Antibody Fv design against an Enterobacterales regulatory protein

Target, a regulatory protein from Enterobacterales: MMSNDSIINTTLIDMKFICERLGMTDKWIYKLIQDGRFPKPIKLGRSSKWKLSEVDQWLQDQIIASRGS

Starting Fv, with heavy (HC) and light (LC) chains each numbered sequentially: VH: QVQLVQSGAEVKKPGASVKVSCKASGYTFTDYNMHWVRQAPGQGLEWMGTIAVFLGMANYAQKFQGRVSMTRDTSTSTVYMELSSLRYEDTAVYYCARGDLDLLLFLRRGDGGGLHYWGQGTLVTVSS VL: QSVLTQPASVSGSPGQSITISCTGTSSDVGDLSLVSWYQQHPGKAPKLMIYEVSKRPSGVSSRFSGSKSGNTASLTISGLQAEDEADYYCFSLWSSDGWVFGGGTKLTVL

Predicted complex (target, then binder):
């Protein structure tokens, strides 16, 4: 069975996964992408994927910065 | 123990604005989203919007886009909802309710979808 | 109009089971994987009964259960009791529209 670190490093996720985990809409995520405030997607044909590791790191960085205020 | 304590009831005239506060305690404020939900007398629950507290960035229901603003102050662990251009039909009880956000996306199955904790509600009456 | 349709009312006798449905209007947005259910007694704030389709928060009776199939989520209350008489709402994330409540169902215990 893969470890948590291995799962993070090898997993691609889609917009639906991200929206459900953050409790937000695709429009909310696309606004962040437009503003350069979210990891850029990996384009696979018509679909966009993200590395779980990159989105998870992005979230941790934002929460840490918010707690530091 | 998690608490969400809202500001007191308000009476407003049509065309005015109201700003309701929701002070959170008993948890790490920035780890969770906050929803605003209202209920007009004799009516159902209506979702108004959600603020991602860690970013201070909100997602609003289309019905309220342009009239509602949700903000937060991390130094006081308080979220705010401001509704402008008030109308008679905005008379309602306004609730804040805590969503859920896990620091590790891969362990979470979503925000849970559940509003586990609710403020006591704030009655806003719009009358002339 | 709500994209989540609930019956306006349901009724049952003490000891019976009843089911309240919550149906999405499109299969593209009808996953309901984050659906939650709220009980509301008059003059009170809503109380979470079920989240993530079928999970019960601590302190909620096992008489309450949740499920989904296709575009429909269901709340089932077994062993119906007088205090179950209340309004019930489903709530879910709808991809591009944000969060939405169903229209609500009044449960009457006869």

All structures and outcomes came from a prediction model's scoring of the interface, and none was measured in an assay.

Step 1 made the change HC F54I in CDR-H2, and it scored far below the starting design. The phenylalanine had lain against target W58, L59, Q62 and I63, all on one helix. With isoleucine, the complex could not be modelled with confidence. A shorter, branched side chain probably could not cover this largely hydrophobic surface as the ring had. HC F54 stayed.

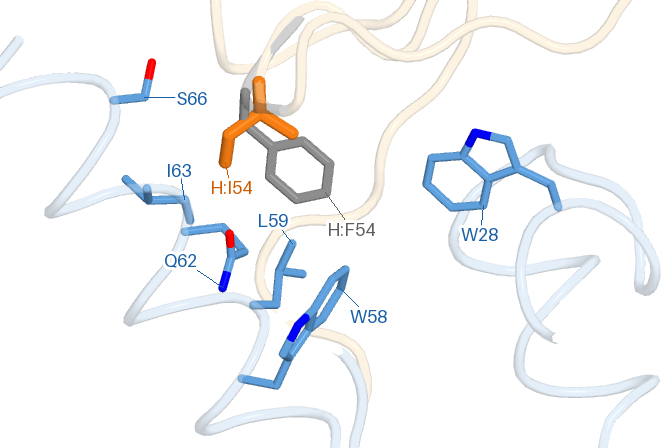
HC F54I, with the old side chain in gray, the new one in orange, and target residues including W58, L59, Q62 and I63 in blue. Each close-up shows one of several predicted models, with close polar atoms joined by dashes; a bond that most other predictions lack is treated as absent in the text.

Step 2 tried HC D111S in CDR-H3, and predicted binding improved. Neither aspartate nor serine held a consistent contact with the target, so direct contacts did not explain the gain. Removing a negative charge may have altered how the loop settled. This variant became the working design.

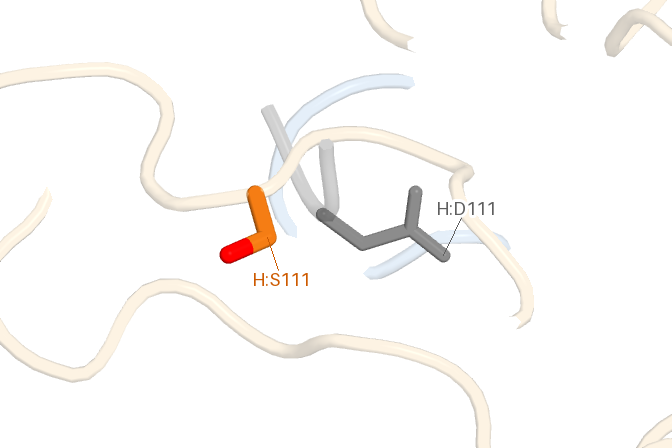
HC D111S, with the old binder laid onto the new pose and no target residue near enough to draw.

Step 3 paired HC D102S with HC R109N, both in CDR-H3. Predicted binding was greatly reduced. HC D102 had held target R21 through a salt bridge, packing and a backbone-to-backbone hydrogen bond, and serine kept none of these. HC R109 had rested against R21 despite their like charges, whereas asparagine only grazed it. HC L105 also lost its packing with target R21, L52 and V55. These losses apparently outweighed any relief of repulsion, though neither change could be blamed alone. The pair was dropped.

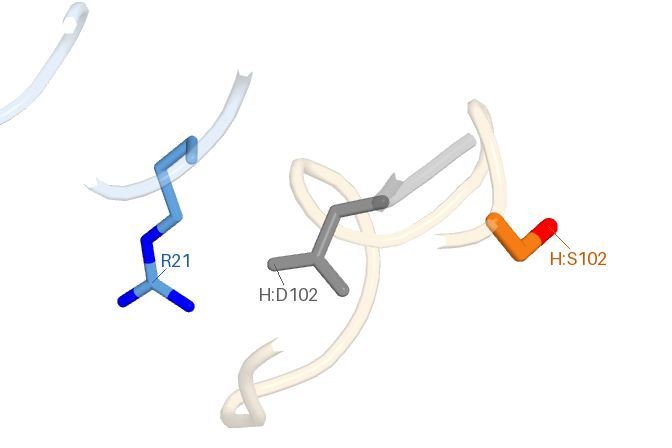
HC D102S beside target R21.

In step 4, HC N59M in CDR-H2 and LC W99H in CDR-L3 together scored far below the working design. HC N59 had hydrogen bonded to both the backbone and side chain of target T25 and leaned on W28. LC W99 had covered target G23 and bonded to its backbone. The variant gave no reliable pose and was discarded. Methionine lacks asparagine's hydrogen-bonding amide and histidine offers less surface than tryptophan, so either could have loosened the hold on this target loop.

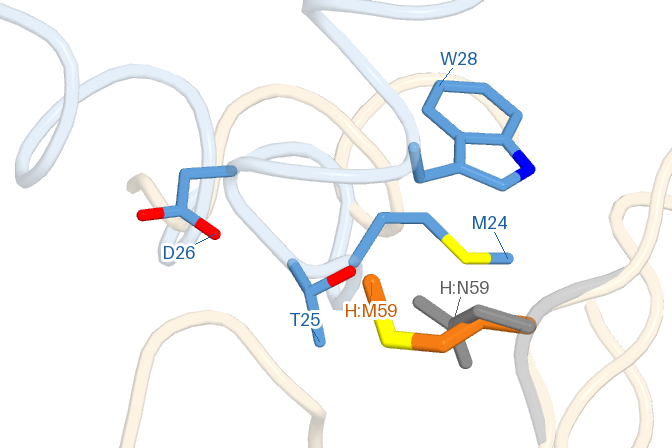
HC N59M laid onto the earlier design's pose, near target M24, T25, D26 and W28.

Step 5 combined HC G110T in CDR-H3 with LC S95I in CDR-L3, and scored above the working design. HC position 110 had no stable target contact before or after. LC S95 had only brushed target T25 and D26, but isoleucine packed against K16 and C19 and formed a backbone-to-backbone hydrogen bond with D26. Neighbouring LC S96 gained a backbone hydrogen bond to target K27. The contacts suggested isoleucine as the source of the gain, but the step did not isolate it. Both changes were carried forward.

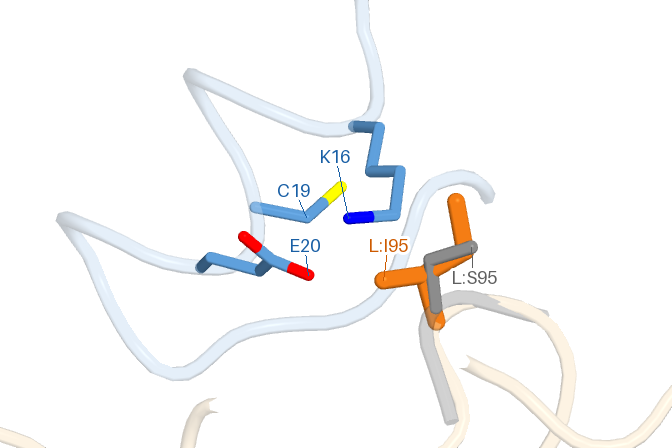
LC S95I with target K16, C19 and E20.

Step 6 introduced HC L103I in CDR-H3 and LC W99Y in CDR-L3, which reduced predicted binding. Isoleucine kept the leucine's backbone hydrogen bond to target Q60 and its packing with I63. Tyrosine likewise kept the tryptophan's bond and packing at target G23, and LC I95 even added packing with target D26. The contacts offered no explanation for the decline, and neither change was kept.

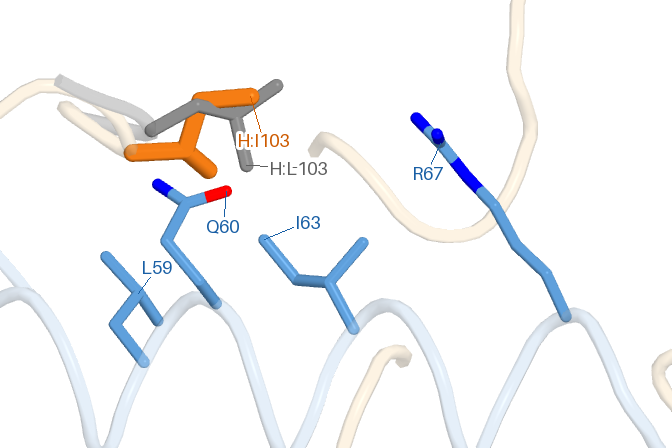
HC L103I near target L59, Q60, I63 and R67.

Step 7, HC D102E, scored below the working design. By this point the modelled aspartate no longer engaged target R21 and only skimmed L59. Glutamate found no lasting contact, while HC L103 lost its backbone hydrogen bond to target Q60 and HC F106 came away from target L52. Since the charge was the same, the extra length may have disturbed the arrangement of CDR-H3. The change was dropped.

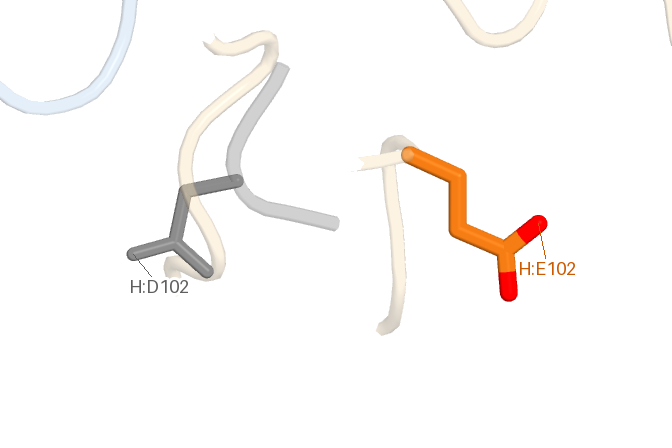
HC D102E, with the old binder laid onto the new pose and no target residue within drawing range.

Step 8 made HC T28Y in CDR-H1 and HC A58M in CDR-H2. Predicted binding was sharply reduced. Threonine had packed against target R67, which tyrosine hardly reached, and methionine made no more contact with target W28 than alanine had. HC N59 gained packing with target T25. Neither larger side chain added a firm contact of its own, although this only partly accounted for so large a fall. Both were rejected.

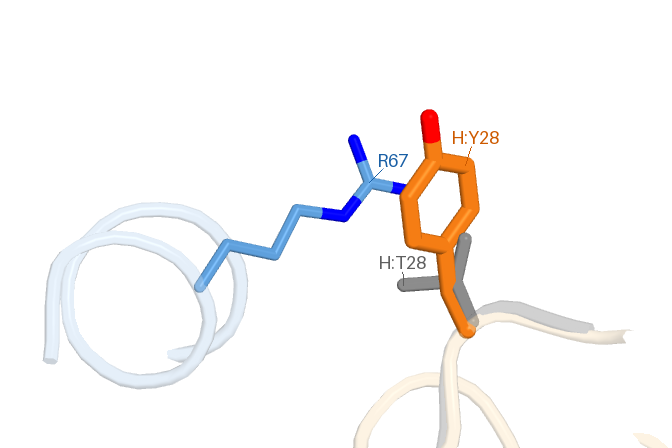
HC T28Y beside target R67.

With LC I95R in step 9, predicted binding was reduced. Arginine retained the packing with target C19 and the backbone bond with D26, but lost the packing with K16. LC S96 also lost its backbone hydrogen bond to target K27. A positive side chain was plausibly a poorer neighbour for the target lysine than isoleucine, which could lie along its hydrocarbon stem. LC I95 stayed.

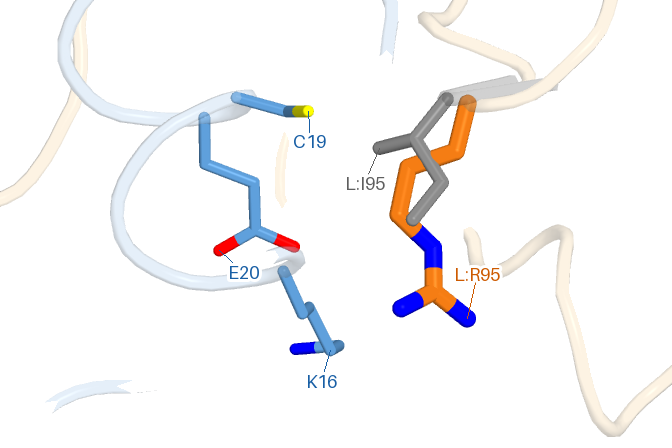
LC I95R with target K16, C19 and E20.

Step 10 tested HC L55Y in CDR-H2 and scored far below the working design. Leucine had nestled among target W28, L32 and W58, and with tyrosine no dependable pose emerged. The larger, rigid ring and its hydroxyl probably fitted this hydrophobic site poorly. The change was not kept.

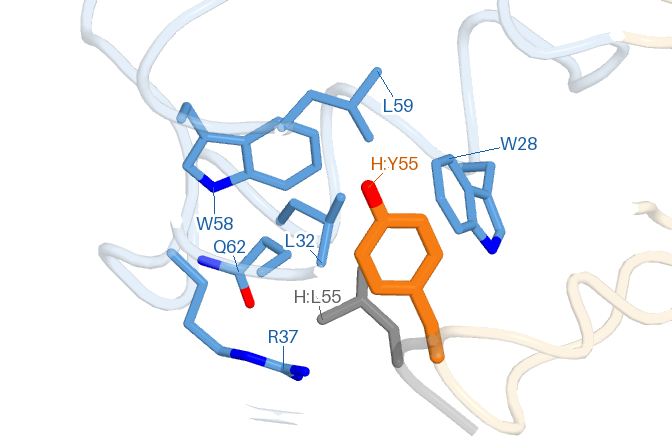
HC L55Y among target residues including W28, L32, R37 and W58.

Step 11 joined HC T30N in CDR-H1 to HC L55E, and predicted binding was again greatly reduced. HC T30 had rested on target S66, and HC L55 on target W28, L32 and W58. The variant's placement was too uncertain to assign new contacts. Putting a carboxylate among nonpolar residues seemed the likelier cost, but the asparagine could also have contributed. Both were discarded.

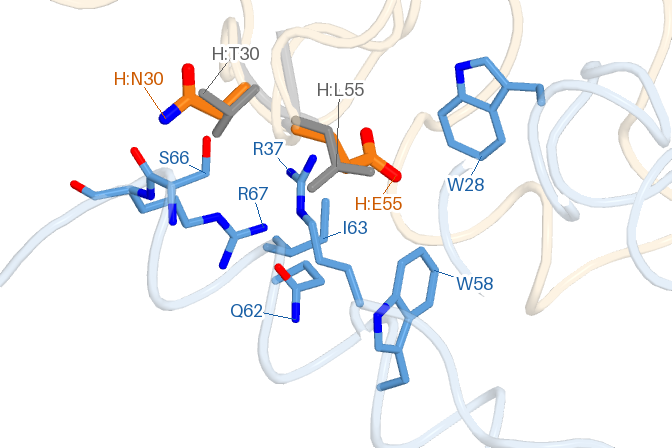
HC L55E and HC T30N laid onto the earlier design's pose, with target residues including W28, R37, W58 and S66.

In step 12, HC D31M in CDR-H1 with LC I95Y scored far below the working design. Methionine gave up the aspartate's salt bridge to target R67 and scarcely met that residue. Tyrosine spread over target M15, K16, C19 and D26 but lost the backbone bond with D26. LC S96 traded its backbone bond to target K27 for a hydrogen bond to D26, HC N59 lost its packing with target W28, and HC F106 left target I8. Broader packing apparently did not make up for the losses, though the two changes were not separated. Neither was retained.

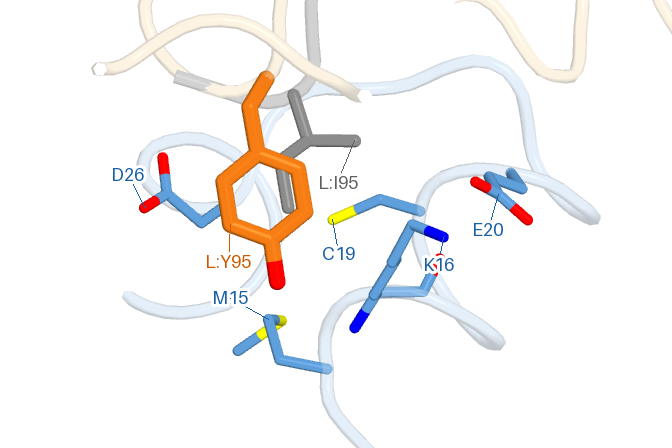
LC I95Y with target M15, K16, C19, E20 and D26.

Step 13 tried HC L55T. Predicted binding was strongly reduced, and the model could not settle on a trustworthy complex. Threonine, shorter and more polar, probably failed to fill the space between target W28, L32 and W58. Taken with the tyrosine and glutamate variants, this suggested that both the shape and the hydrophobicity of leucine mattered. HC L55 remained.

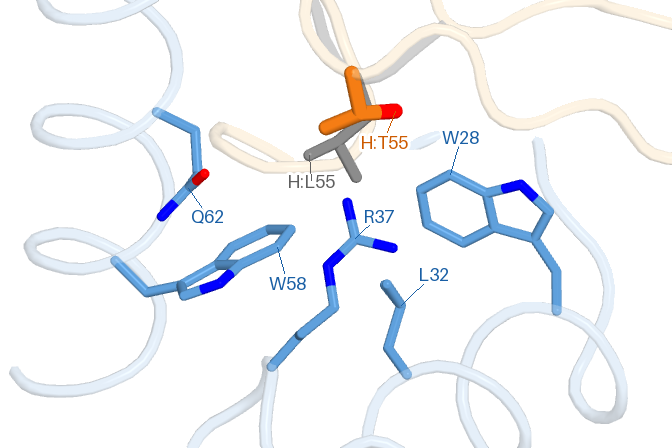
HC L55T laid onto the earlier design's pose, near target W28, L32, R37, W58 and Q62.

Step 14 made HC I51M and HC A52Y in CDR-H2, which scored far below the working design. HC I51 had made no regular target contact, while the methyl group of HC A52 had sat against target W28. No confident placement was found for the variant. Tyrosine may have crowded a close approach to the target, although methionine could also have altered the loop's support. The pair was dropped.

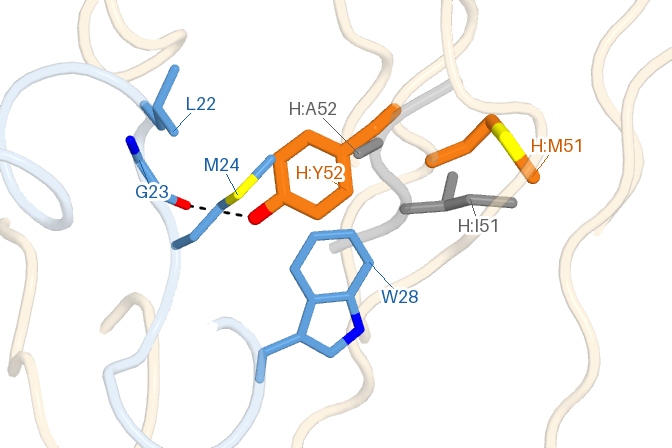
HC A52Y and HC I51M with target L22, G23, M24 and W28.

Step 15 made HC D102S and HC F106S in CDR-H3, and predicted binding improved. HC position 102 went from a faint touch on target L59 to no consistent contact. HC position 106 exchanged packing with target I8 and L52 for a backbone hydrogen bond to R21. The backbone bond to target Q60 passed from HC L103 to HC L104, which also packed against Q60, and HC L103 gained packing with target L22. LC S33 lost its hydrogen bond to target E20.

The loop appeared to have reseated itself, perhaps helped by the smaller side chains. HC D102S had also been in the losing pair of step 3, but there it had a different partner and removed a salt bridge that the working design had since lost. Neither serine could be credited alone, and both were carried forward.

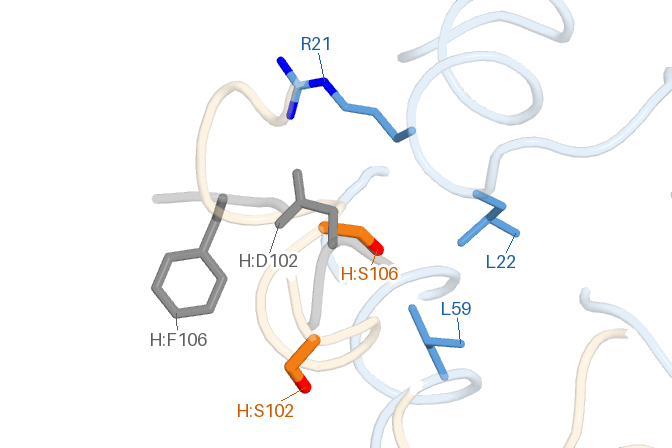
HC F106S and HC D102S, with the old binder laid onto the new pose, near target R21, L22 and L59.

Step 16, HC A58I in CDR-H2, scored far below the new working design. Isoleucine packed against target W28, which alanine had only grazed, but HC L55 lost target W28 and L32, and HC T50 lost target M24. New contacts from HC L55, LC S33 and LC I95 to target Q62, E20 and D26, respectively, did not compensate. The added bulk seemed to shift CDR-H2 out of place. The poor result of the pair containing HC A58M was also consistent with a preference for a small residue, and alanine stayed.

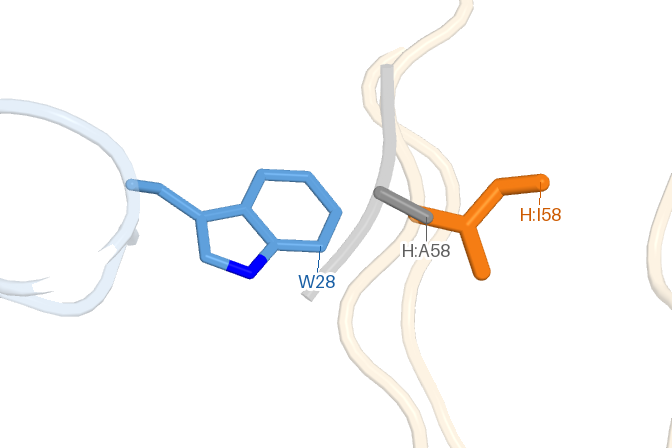
HC A58I beside target W28.

Step 17 combined HC A52M in CDR-H2 with HC S111W in CDR-H3. Predicted binding was greatly reduced. Methionine reached target L22 and M24 as well as W28, while tryptophan only skirted target E20 and R21, much as serine had skirted R21. HC N59 lost its hydrogen bond to the backbone of target T25, and HC L103 came off target I63. As in step 14, bulk at HC position 52 may have displaced neighbouring contacts, but neither step isolated it. Both changes were rejected.

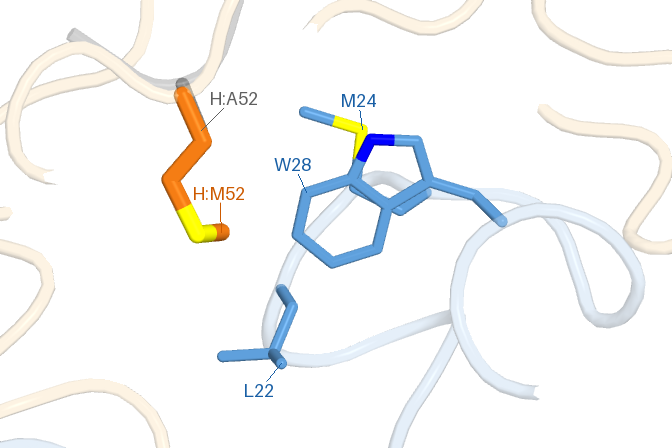
HC A52M with target L22, M24 and W28.

The best design overall came from step 15 and carried HC D102S, HC F106S, HC G110T, HC D111S and LC S95I. It scored far above the start, and its interface was predicted with confidence.

Final Fv: VH: QVQLVQSGAEVKKPGASVKVSCKASGYTFTDYNMHWVRQAPGQGLEWMGTIAVFLGMANYAQKFQGRVSMTRDTSTSTVYMELSSLRYEDTAVYYCARGDLSLLLSLRRTSGGGLHYWGQGTLVTVSS VL: QSVLTQPASVSGSPGQSITISCTGTSSDVGDLSLVSWYQQHPGKAPKLMIYEVSKRPSGVSSRFSGSKSGNTASLTISGLQAEDEADYYCFSLWISDGWVFGGGTKLTVL

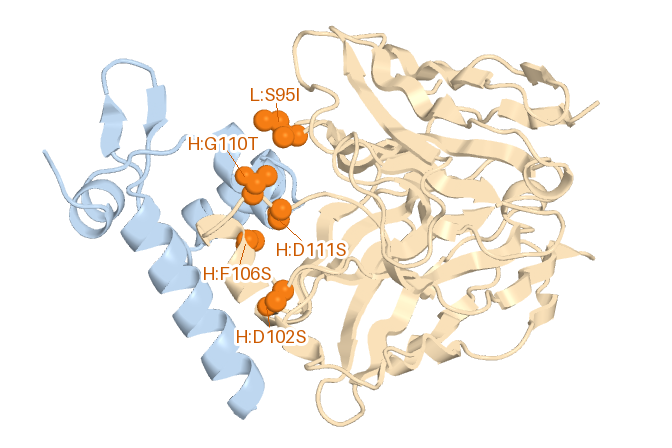
The whole final complex, with the target in pale blue, the binder in pale orange and side chains that differ from the start as orange spheres.

The predictions favored a closely fitted CDR-H2 on the target's hydrophobic surface. That meant aromatic HC F54 against target W58, L59, Q62 and I63, and medium-sized, nonpolar HC L55 among target W28, L32 and W58. Alanine was preferred at HC position 58 and probably at 52. On the light chain, isoleucine at position 95, against target K16 and C19, did better than arginine and belonged to better designs than serine or tyrosine did.

Around that core, the favored design kept the salt bridge from HC D31 to target R67, the hydrogen bonds from HC N59 to target T25, and LC W99 over target G23, although these positions were only changed in pairs. CDR-H3 did best with small, neutral, polar residues at HC positions 102, 106, 110 and 111. In that arrangement HC L103, L104 and L107 covered a patch including target L22, V55, L59 and I63, the loop's backbone bonded to target R21, and HC R108 formed a salt bridge with target D56.

The predictions argued against swapping the HC F54 ring for a branched side chain, putting polar or bulky residues at HC position 55, enlarging the CDR-H2 alanines, or placing a positive charge beside target K16. Extra packing from a larger side chain was not favored when it came at the cost of established contacts nearby.